Biochemist: The target is a bacterial UTP--glucose-1-phosphate uridylyltransferase.

Its sequence is: MEIKTAVIPVAGKGTRFYPVTKAVPKELLPLVDTPVIHHIVREAALAGIERIVLVTQKGKTALEDYFDSDLGDELLSKVEVIAIRQGAPKGLGHAVLRAKPVVGNEPFVVLLGDDIIDAKESVTSQLVKAYKAQGNSPVVGVMEVSEADVSKYGIVAGSAVDERTWLLSHLVEKPKAADAPSRLAIPGRYVLTPDIWEILENAKPTIGGEIQLTDSLQALAKKRKMYAYKFEGQRFDAGDKFGYLEANLHYAMKRPELRDQVRGLIARLAKETG

The starting minibinder is: MSKERIEELRRILLAQIEMQKREGEIKPDEDGIVSTVLYLHEGIYAKLEITKDGKIFLTIYDRDER

The predicted pose of the binder on its target:
Amino acid sequence: MEIKTAVIPVAGKGTRFYPVTKAVPKELLPLVDTPVIHHIVREAALAGIERIVLVTQKGKTALEDYFDSDLGDELLSKVEVIAIRQGAPKGLGHAVLRAKPVVGNEPFVVLLGDDIIDAKESVTSQLVKAYKAQGNSPVVGVMEVSEADVSKYGIVAGSAVDERTWLLSHLVEKPKAADAPSRLAIPGRYVLTPDIWEILENAKPTIGGEIQLTDSLQALAKKRKMYAYKFEGQRFDAGDKFGYLEANLHYAMKRPELRDQVRGLIARLAKETG
Amino acid sequence: MSKERIEELRRILLAQIEMQKREGEIKPDEDGIVSTVLYLHEGIYAKLEITKDGKIFLTIYDRDER
């Protein structure tokens, strides 16, 4: 069964990039000359996604305007981009729930709008394949992180199915390192099935009034088989200043017209750190 | 716009307005009208309105139209 719809939550204020994100959505910040969101939509399109649901907020019309223009990207010309408003900022789980009217009773992909993953095969495609290989079961994309970084992510625990696949037993949102069940972290790629909707609709807010997607995934894992898949690719957190710089250097090094200059710059800066 | 597309938009917007009502994020205006929007492409948006007496109107807007 083909998965045709992806949900991209983009309602966040981008406070880690103030002041620039007061005027420009963080998802439009450029990696060299191509916005973060463009890379993410391309990842979905390469997996056969035909419809993107942007879950936005008031005042982020620039994201919608970006996709209104002729981008010169033949792949994106085959993708419909629809924007909906989240309303109050009620968390990632709520943002996903707001897409239910568009997605309907079908499987779908969720991609976080500030996570860049450079891979030979689209990570979304890898996860859709894992979904199919596991009997059309929900899949969370995972990467291995250091002990120091586990508290930044949702962390999974499970039983190995093969070298890249685990049957989930539970998920923990942002655990202390001592309490983390593994170092397998969810950066923000999911293949979900419609049975998540009932769980999201009945989810109770945490402190701060937010509905966490990880909590709803934990509830779903108690009711059915779910899997983690360790994708192949290099992930950058473009919602973080250092991750954004890192992604920019990575993509600059891939440009033939920039590569030698960037290499020289890196060598010069390395000498200057005494 | 095809008939199938219009029916799809109506279905989506009706489901969206119902969800927003359940969450307390949408209220009737002074005339008892409840409405919601879906942003499509190229400045086009679809608006669904439900009147006090239950009539449903779907309107397609283009920012270049009067």

Structural biologist: Every structure and outcome here reflects a computed view of the interface, not a laboratory measurement.

Biochemist: What does G43D, in a binder loop, do in the first trial?

Structural biologist: It is predicted to be harmless, with no gain. The binder has no reliable placement with either glycine or aspartate, so the starting design remains the template, the best so far, on which each trial builds.

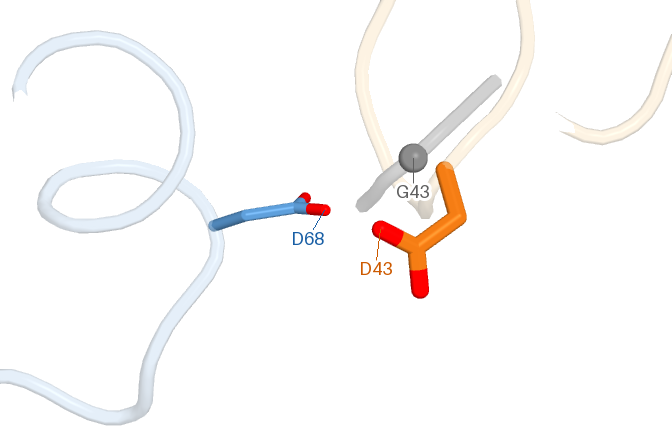
G43D beside target Asp68, with the old residue gray, the new one orange and the target blue. These views use one predicted model apiece and draw its polar contacts as dashes; the text counts only contacts that most of the models share.

Biochemist: How about E8I and M19K in the first helix, with E42H in a loop?

Structural biologist: Together they are predicted to be harmful. They remove two acids and add a positive charge, but neither design docks convincingly, so no contact explains the loss.

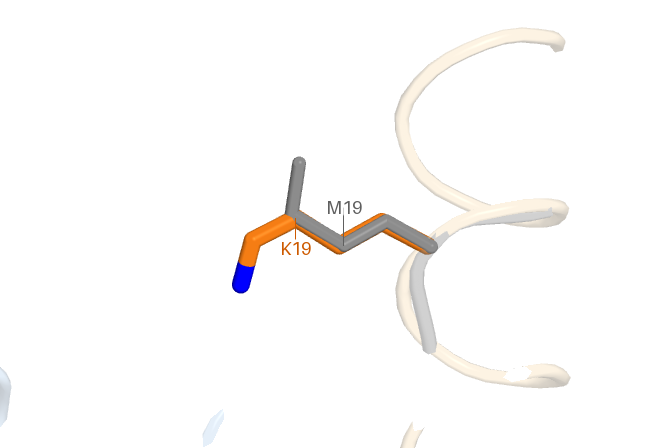
M19K, with the old binder laid onto the new pose and no target residue close enough to draw.

Biochemist: And E8S and A15I in that helix, plus Y39P in the first strand?

Structural biologist: This set is also predicted to be harmful. Proline lacks the backbone NH used in strand pairing, a possible cause, but the placement stays uncertain and the edits cannot be separated.

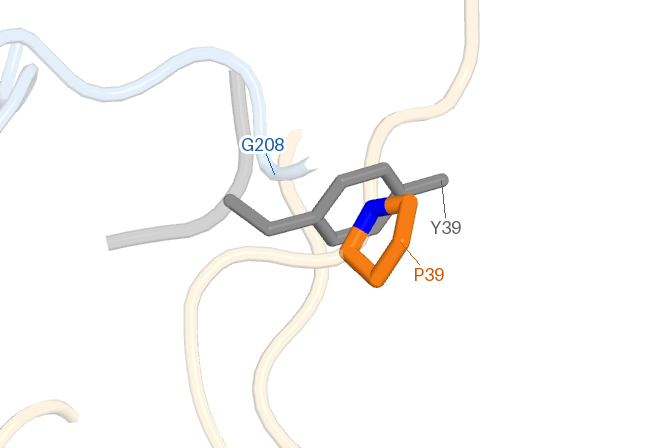
Y39P and target Gly208, with the old binder laid onto the new pose.

Biochemist: What happens with H41V, in the first strand?

Structural biologist: The edit is predicted to be harmless. A defined pose appears, with binder Val41 resting against target Val81 and their backbones hydrogen bonded. That brings no overall advantage, so the template keeps histidine.

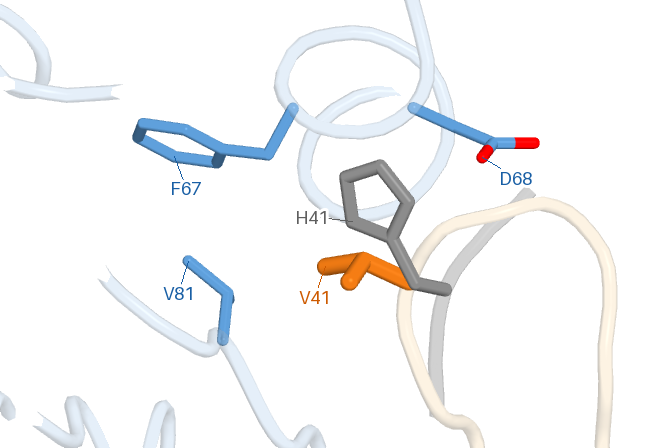
H41V with target Phe67, Asp68 and Val81.

Biochemist: What about R5Q, in the first helix?

Structural biologist: It is predicted to be harmful. Glutamine stays polar but gives up the positive charge, and without a trustworthy pose I cannot name a lost partner.

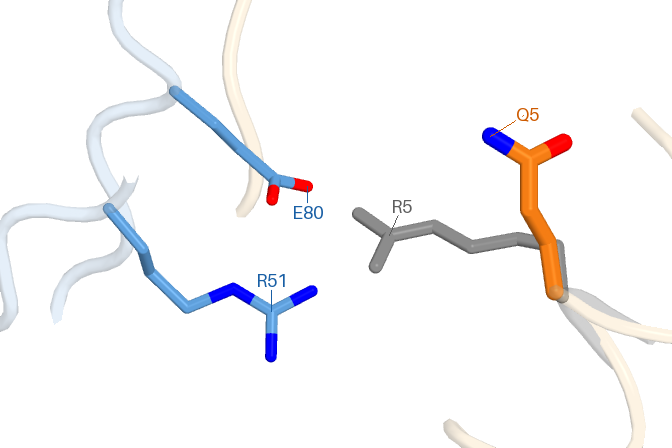
R5Q with target Arg51 and Glu80.

Biochemist: Suppose R5I comes with H41F and E42K?

Structural biologist: That combination is predicted to be harmful. It adds two hydrophobic side chains and reverses a loop charge, but the docking remains unresolved, as does the cause.

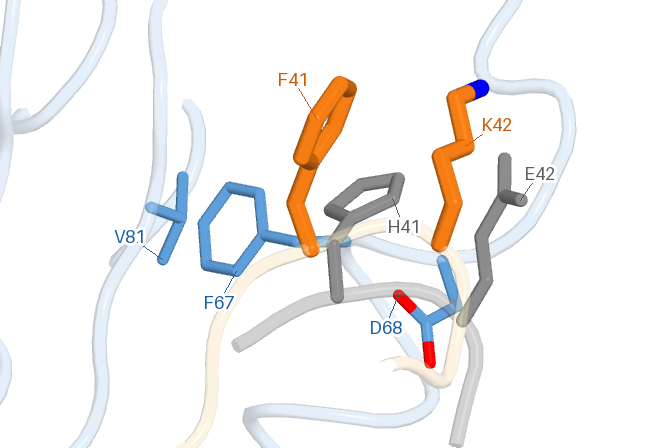
H41F and E42K with target Phe67, Asp68 and Val81.

Biochemist: How does reversing a helix charge with E8R fare?

Structural biologist: The reversal is predicted to be harmful. Every trial replacing binder Glu8 has lost ground, which suggests the acid matters, though neither pose here is dependable enough to show why.

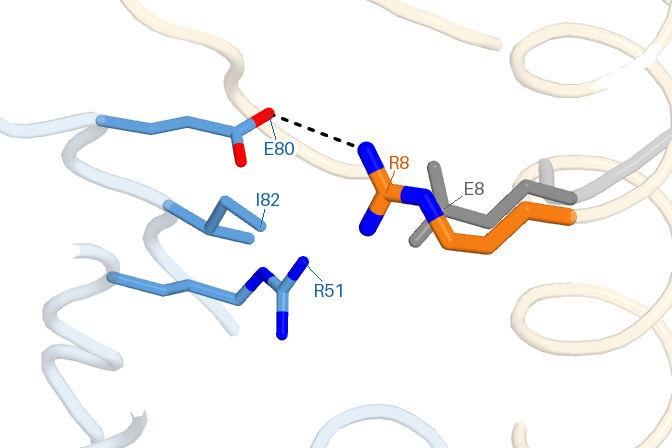
E8R with target Arg51, Glu80 and Ile82.

Biochemist: And R5N?

Structural biologist: Asparagine, like glutamine, is predicted to be harmful, again without a settled placement. I infer that neutral amides cannot replace the charge or reach of binder Arg5.

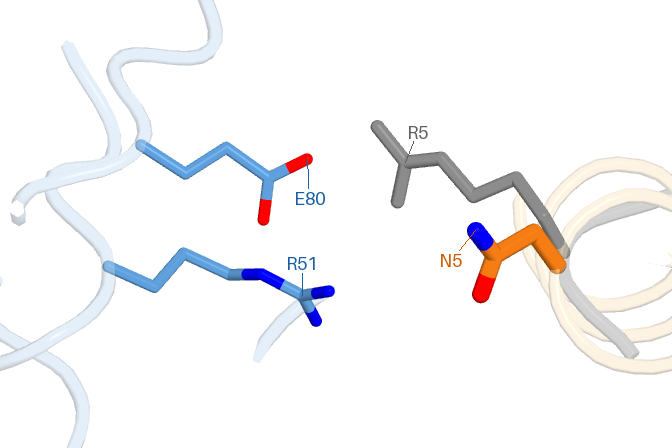
R5N with target Arg51 and Glu80.

Biochemist: What does L40F do in the first strand?

Structural biologist: It is predicted to be very helpful, and gives us a new template. The binder now docks clearly, with its Phe40 against target Glu80 and Ile82. The aromatic ring plausibly offers a broader packing surface than leucine.

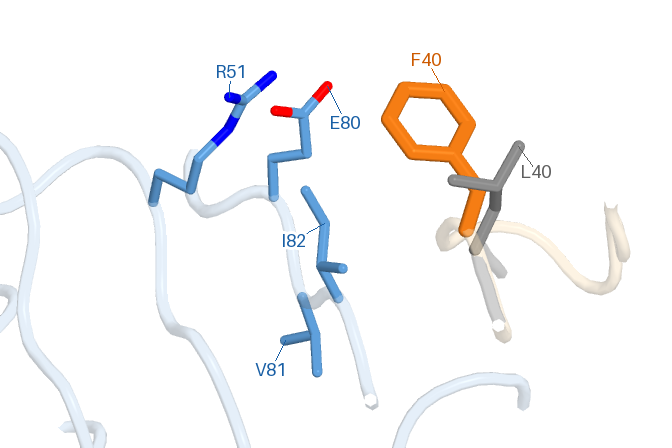
L40F with target Arg51, Glu80, Val81 and Ile82.

Biochemist: What about G43R in the nearby loop?

Structural biologist: That is predicted to be severely harmful. In the template, the backbone of binder Gly43 hydrogen bonds to target Asp68; with arginine, the defined pose disappears. The charges should attract, so perhaps the loop needs glycine's small size or flexibility. Aspartate was tolerated earlier, but there was then no firm pose to lose.

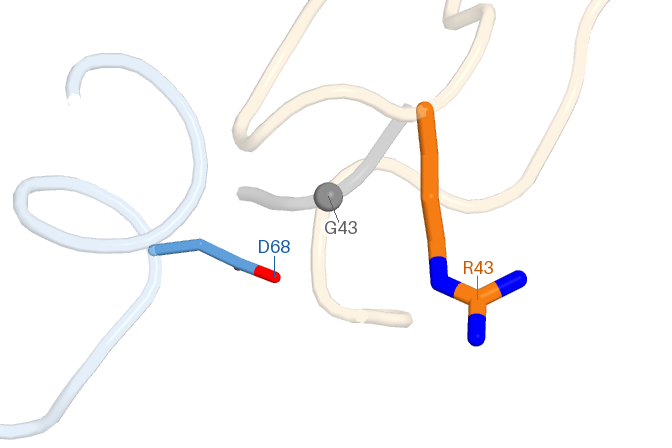
G43R and target Asp68, with the variant laid onto the earlier design's pose.

Biochemist: How do R5I, the loop edit E25D and the strand edit L38T do together?

Structural biologist: They are predicted to be harmful, so the template stands. Binder Arg5 formed a salt bridge with target Glu80, despite lying near target Arg51, whereas isoleucine finds no lasting partner. Binder Leu38 lay against target Ile84, while threonine only grazes that stretch.

Binder Asp25 keeps glutamate's salt bridge to target Arg98 and adds one to Lys90, but loses the packing against Gly87. Binder Tyr39 and His41 gain hydrogen bonds to target Asp68 and Glu80, respectively. The losses seem to outweigh the gains, though no single edit can be blamed.

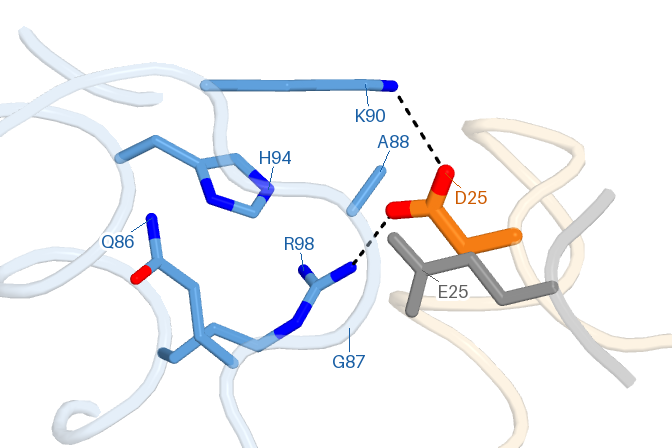
E25D with target Gln86, Gly87, Ala88, Lys90, His94 and Arg98.

Biochemist: And L38T alone?

Structural biologist: Alone, it is predicted to be very helpful, and it joins the template. The pose shifts. In place of leucine's packing against target Ile84, binder Thr38 hydrogen bonds to target Glu64 and pairs backbones with Ala83. Threonine favors strands and carries a hydroxyl, which may explain the fit.

Binder Gln16 gains a hydrogen bond to the backbone of target Arg98, and binder Asp29 meets target Lys58 and forms a salt bridge with Arg85. In exchange, binder Glu23 loses its bridge to target Lys90, and binder Tyr39 leaves target Glu64 and Val81. The previous setback therefore appears to involve the accompanying edits.

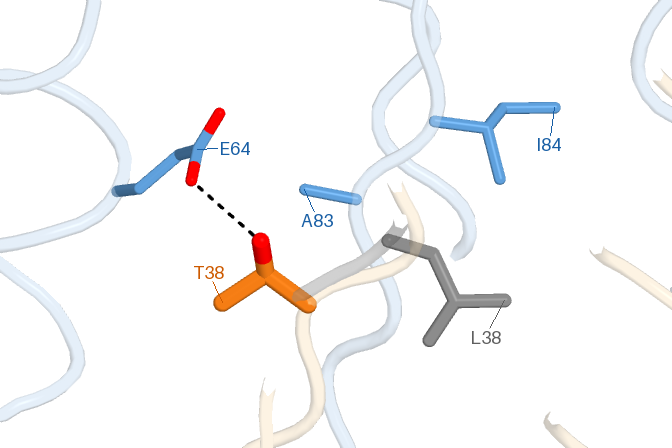
L38T with target Glu64, Ala83 and Ile84.

Biochemist: What comes of E42R, a charge reversal in a loop?

Structural biologist: It is predicted to be harmless but no improvement, and is not kept. Either side chain only brushes target Ser77, probably why the charge matters little. Binder His41 loses its hydrogen bond to the backbone of target Lys78 at no evident cost.

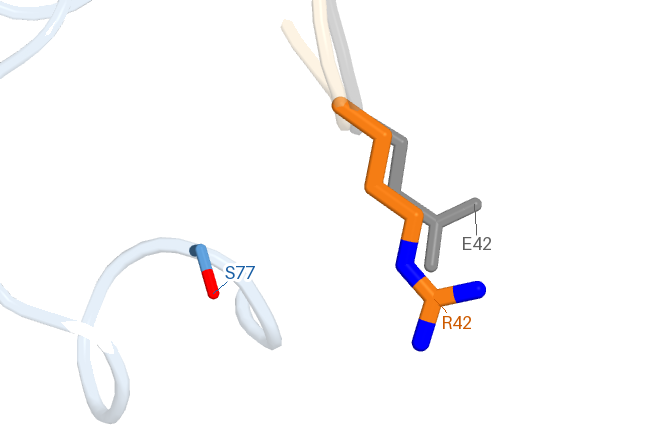
E42R with target Ser77.

Biochemist: What about Q16L in the helix, E25D in the loop and T36S in the strand?

Structural biologist: The trio is predicted to be helpful, and all three enter the template. Binder Leu16 trades glutamine's hydrogen bond for packing against target Ile84, Arg98 and Pro101, whose nonpolar surfaces should suit leucine. Binder Glu25 had bridged to target Lys90; the shorter aspartate bridges to Arg98, touches Gly87 and hydrogen bonds to the Ala88 backbone. Binder Ser36 hydrogen bonds to target Arg85, which threonine scarcely reached.

Elsewhere, binder Lys47 gains a salt bridge with target Glu64, while binder Met19 loses contact with target Arg98. The credit belongs to the set. Since E25D is acceptable here, R5I looks the likelier cause of the setback they shared, although the templates differ.

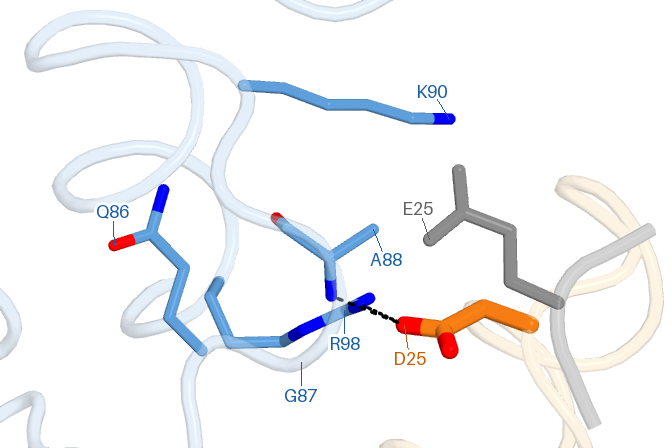
E25D with target Gln86, Gly87, Ala88, Lys90 and Arg98.

Biochemist: And E23K, in the first helix?

Structural biologist: Lysine there is predicted to be harmful. Binder Glu23 hydrogen bonds to target His94 and forms a salt bridge with Arg98. Lysine loses both and merely skims target Glu201, suggesting that this basic patch prefers an acid.

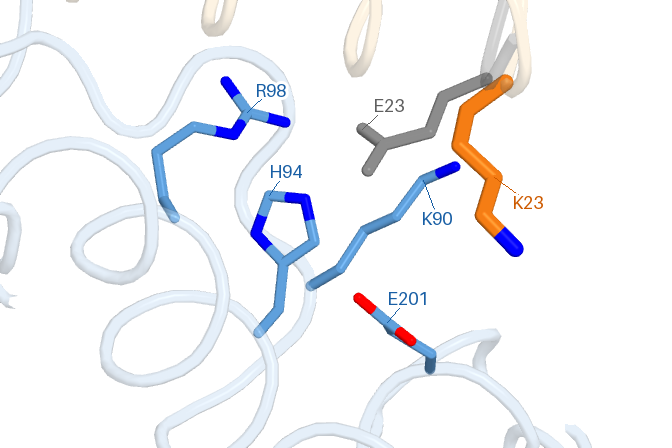
E23K with target Lys90, His94, Arg98 and Glu201.

Biochemist: Which design comes out best overall?

Structural biologist: The template carrying Q16L, E25D, T36S, L38T and L40F. It is predicted to be far better than the start, with a confidently modelled interface.

Its sequence is: MSKERIEELRRILLALIEMQKREGDIKPDEDGIVSSVTYFHEGIYAKLEITKDGKIFLTIYDRDER

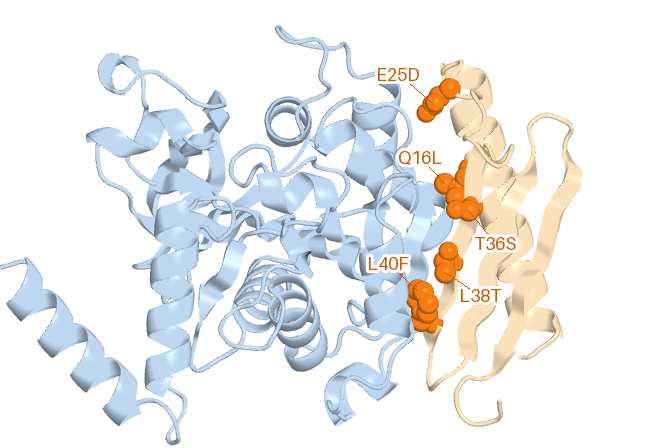
The whole final complex, with the target pale blue, the binder pale orange and side chains that differ from the start as orange spheres.

Biochemist: So what does this target want from a binder?

Structural biologist: The predictions favor a binder strand that pairs backbones with target Val81 and Ala83. The two large gains lie there: a small hydroxyl-bearing Thr38 facing target Glu64, and an aromatic Phe40, which in the final pose lies against target Glu64, Phe67, Asp68 and Val81.

They also favor a nonpolar helix face, with binder Ile12, Ala15, Leu16 and Met19 around target Pro101. Complementary charges surround it: binder Arg5 with target Glu80, binder Glu8 with target Arg51, binder Glu23 and Asp25 with target Arg98, and binder Asp29 with target Arg85.

They argue against removing the binder's charge at position 5, reversing it at 8 or 23, or putting arginine in place of Gly43. Proline in the pairing strand is also suspect, though it appears only alongside other edits.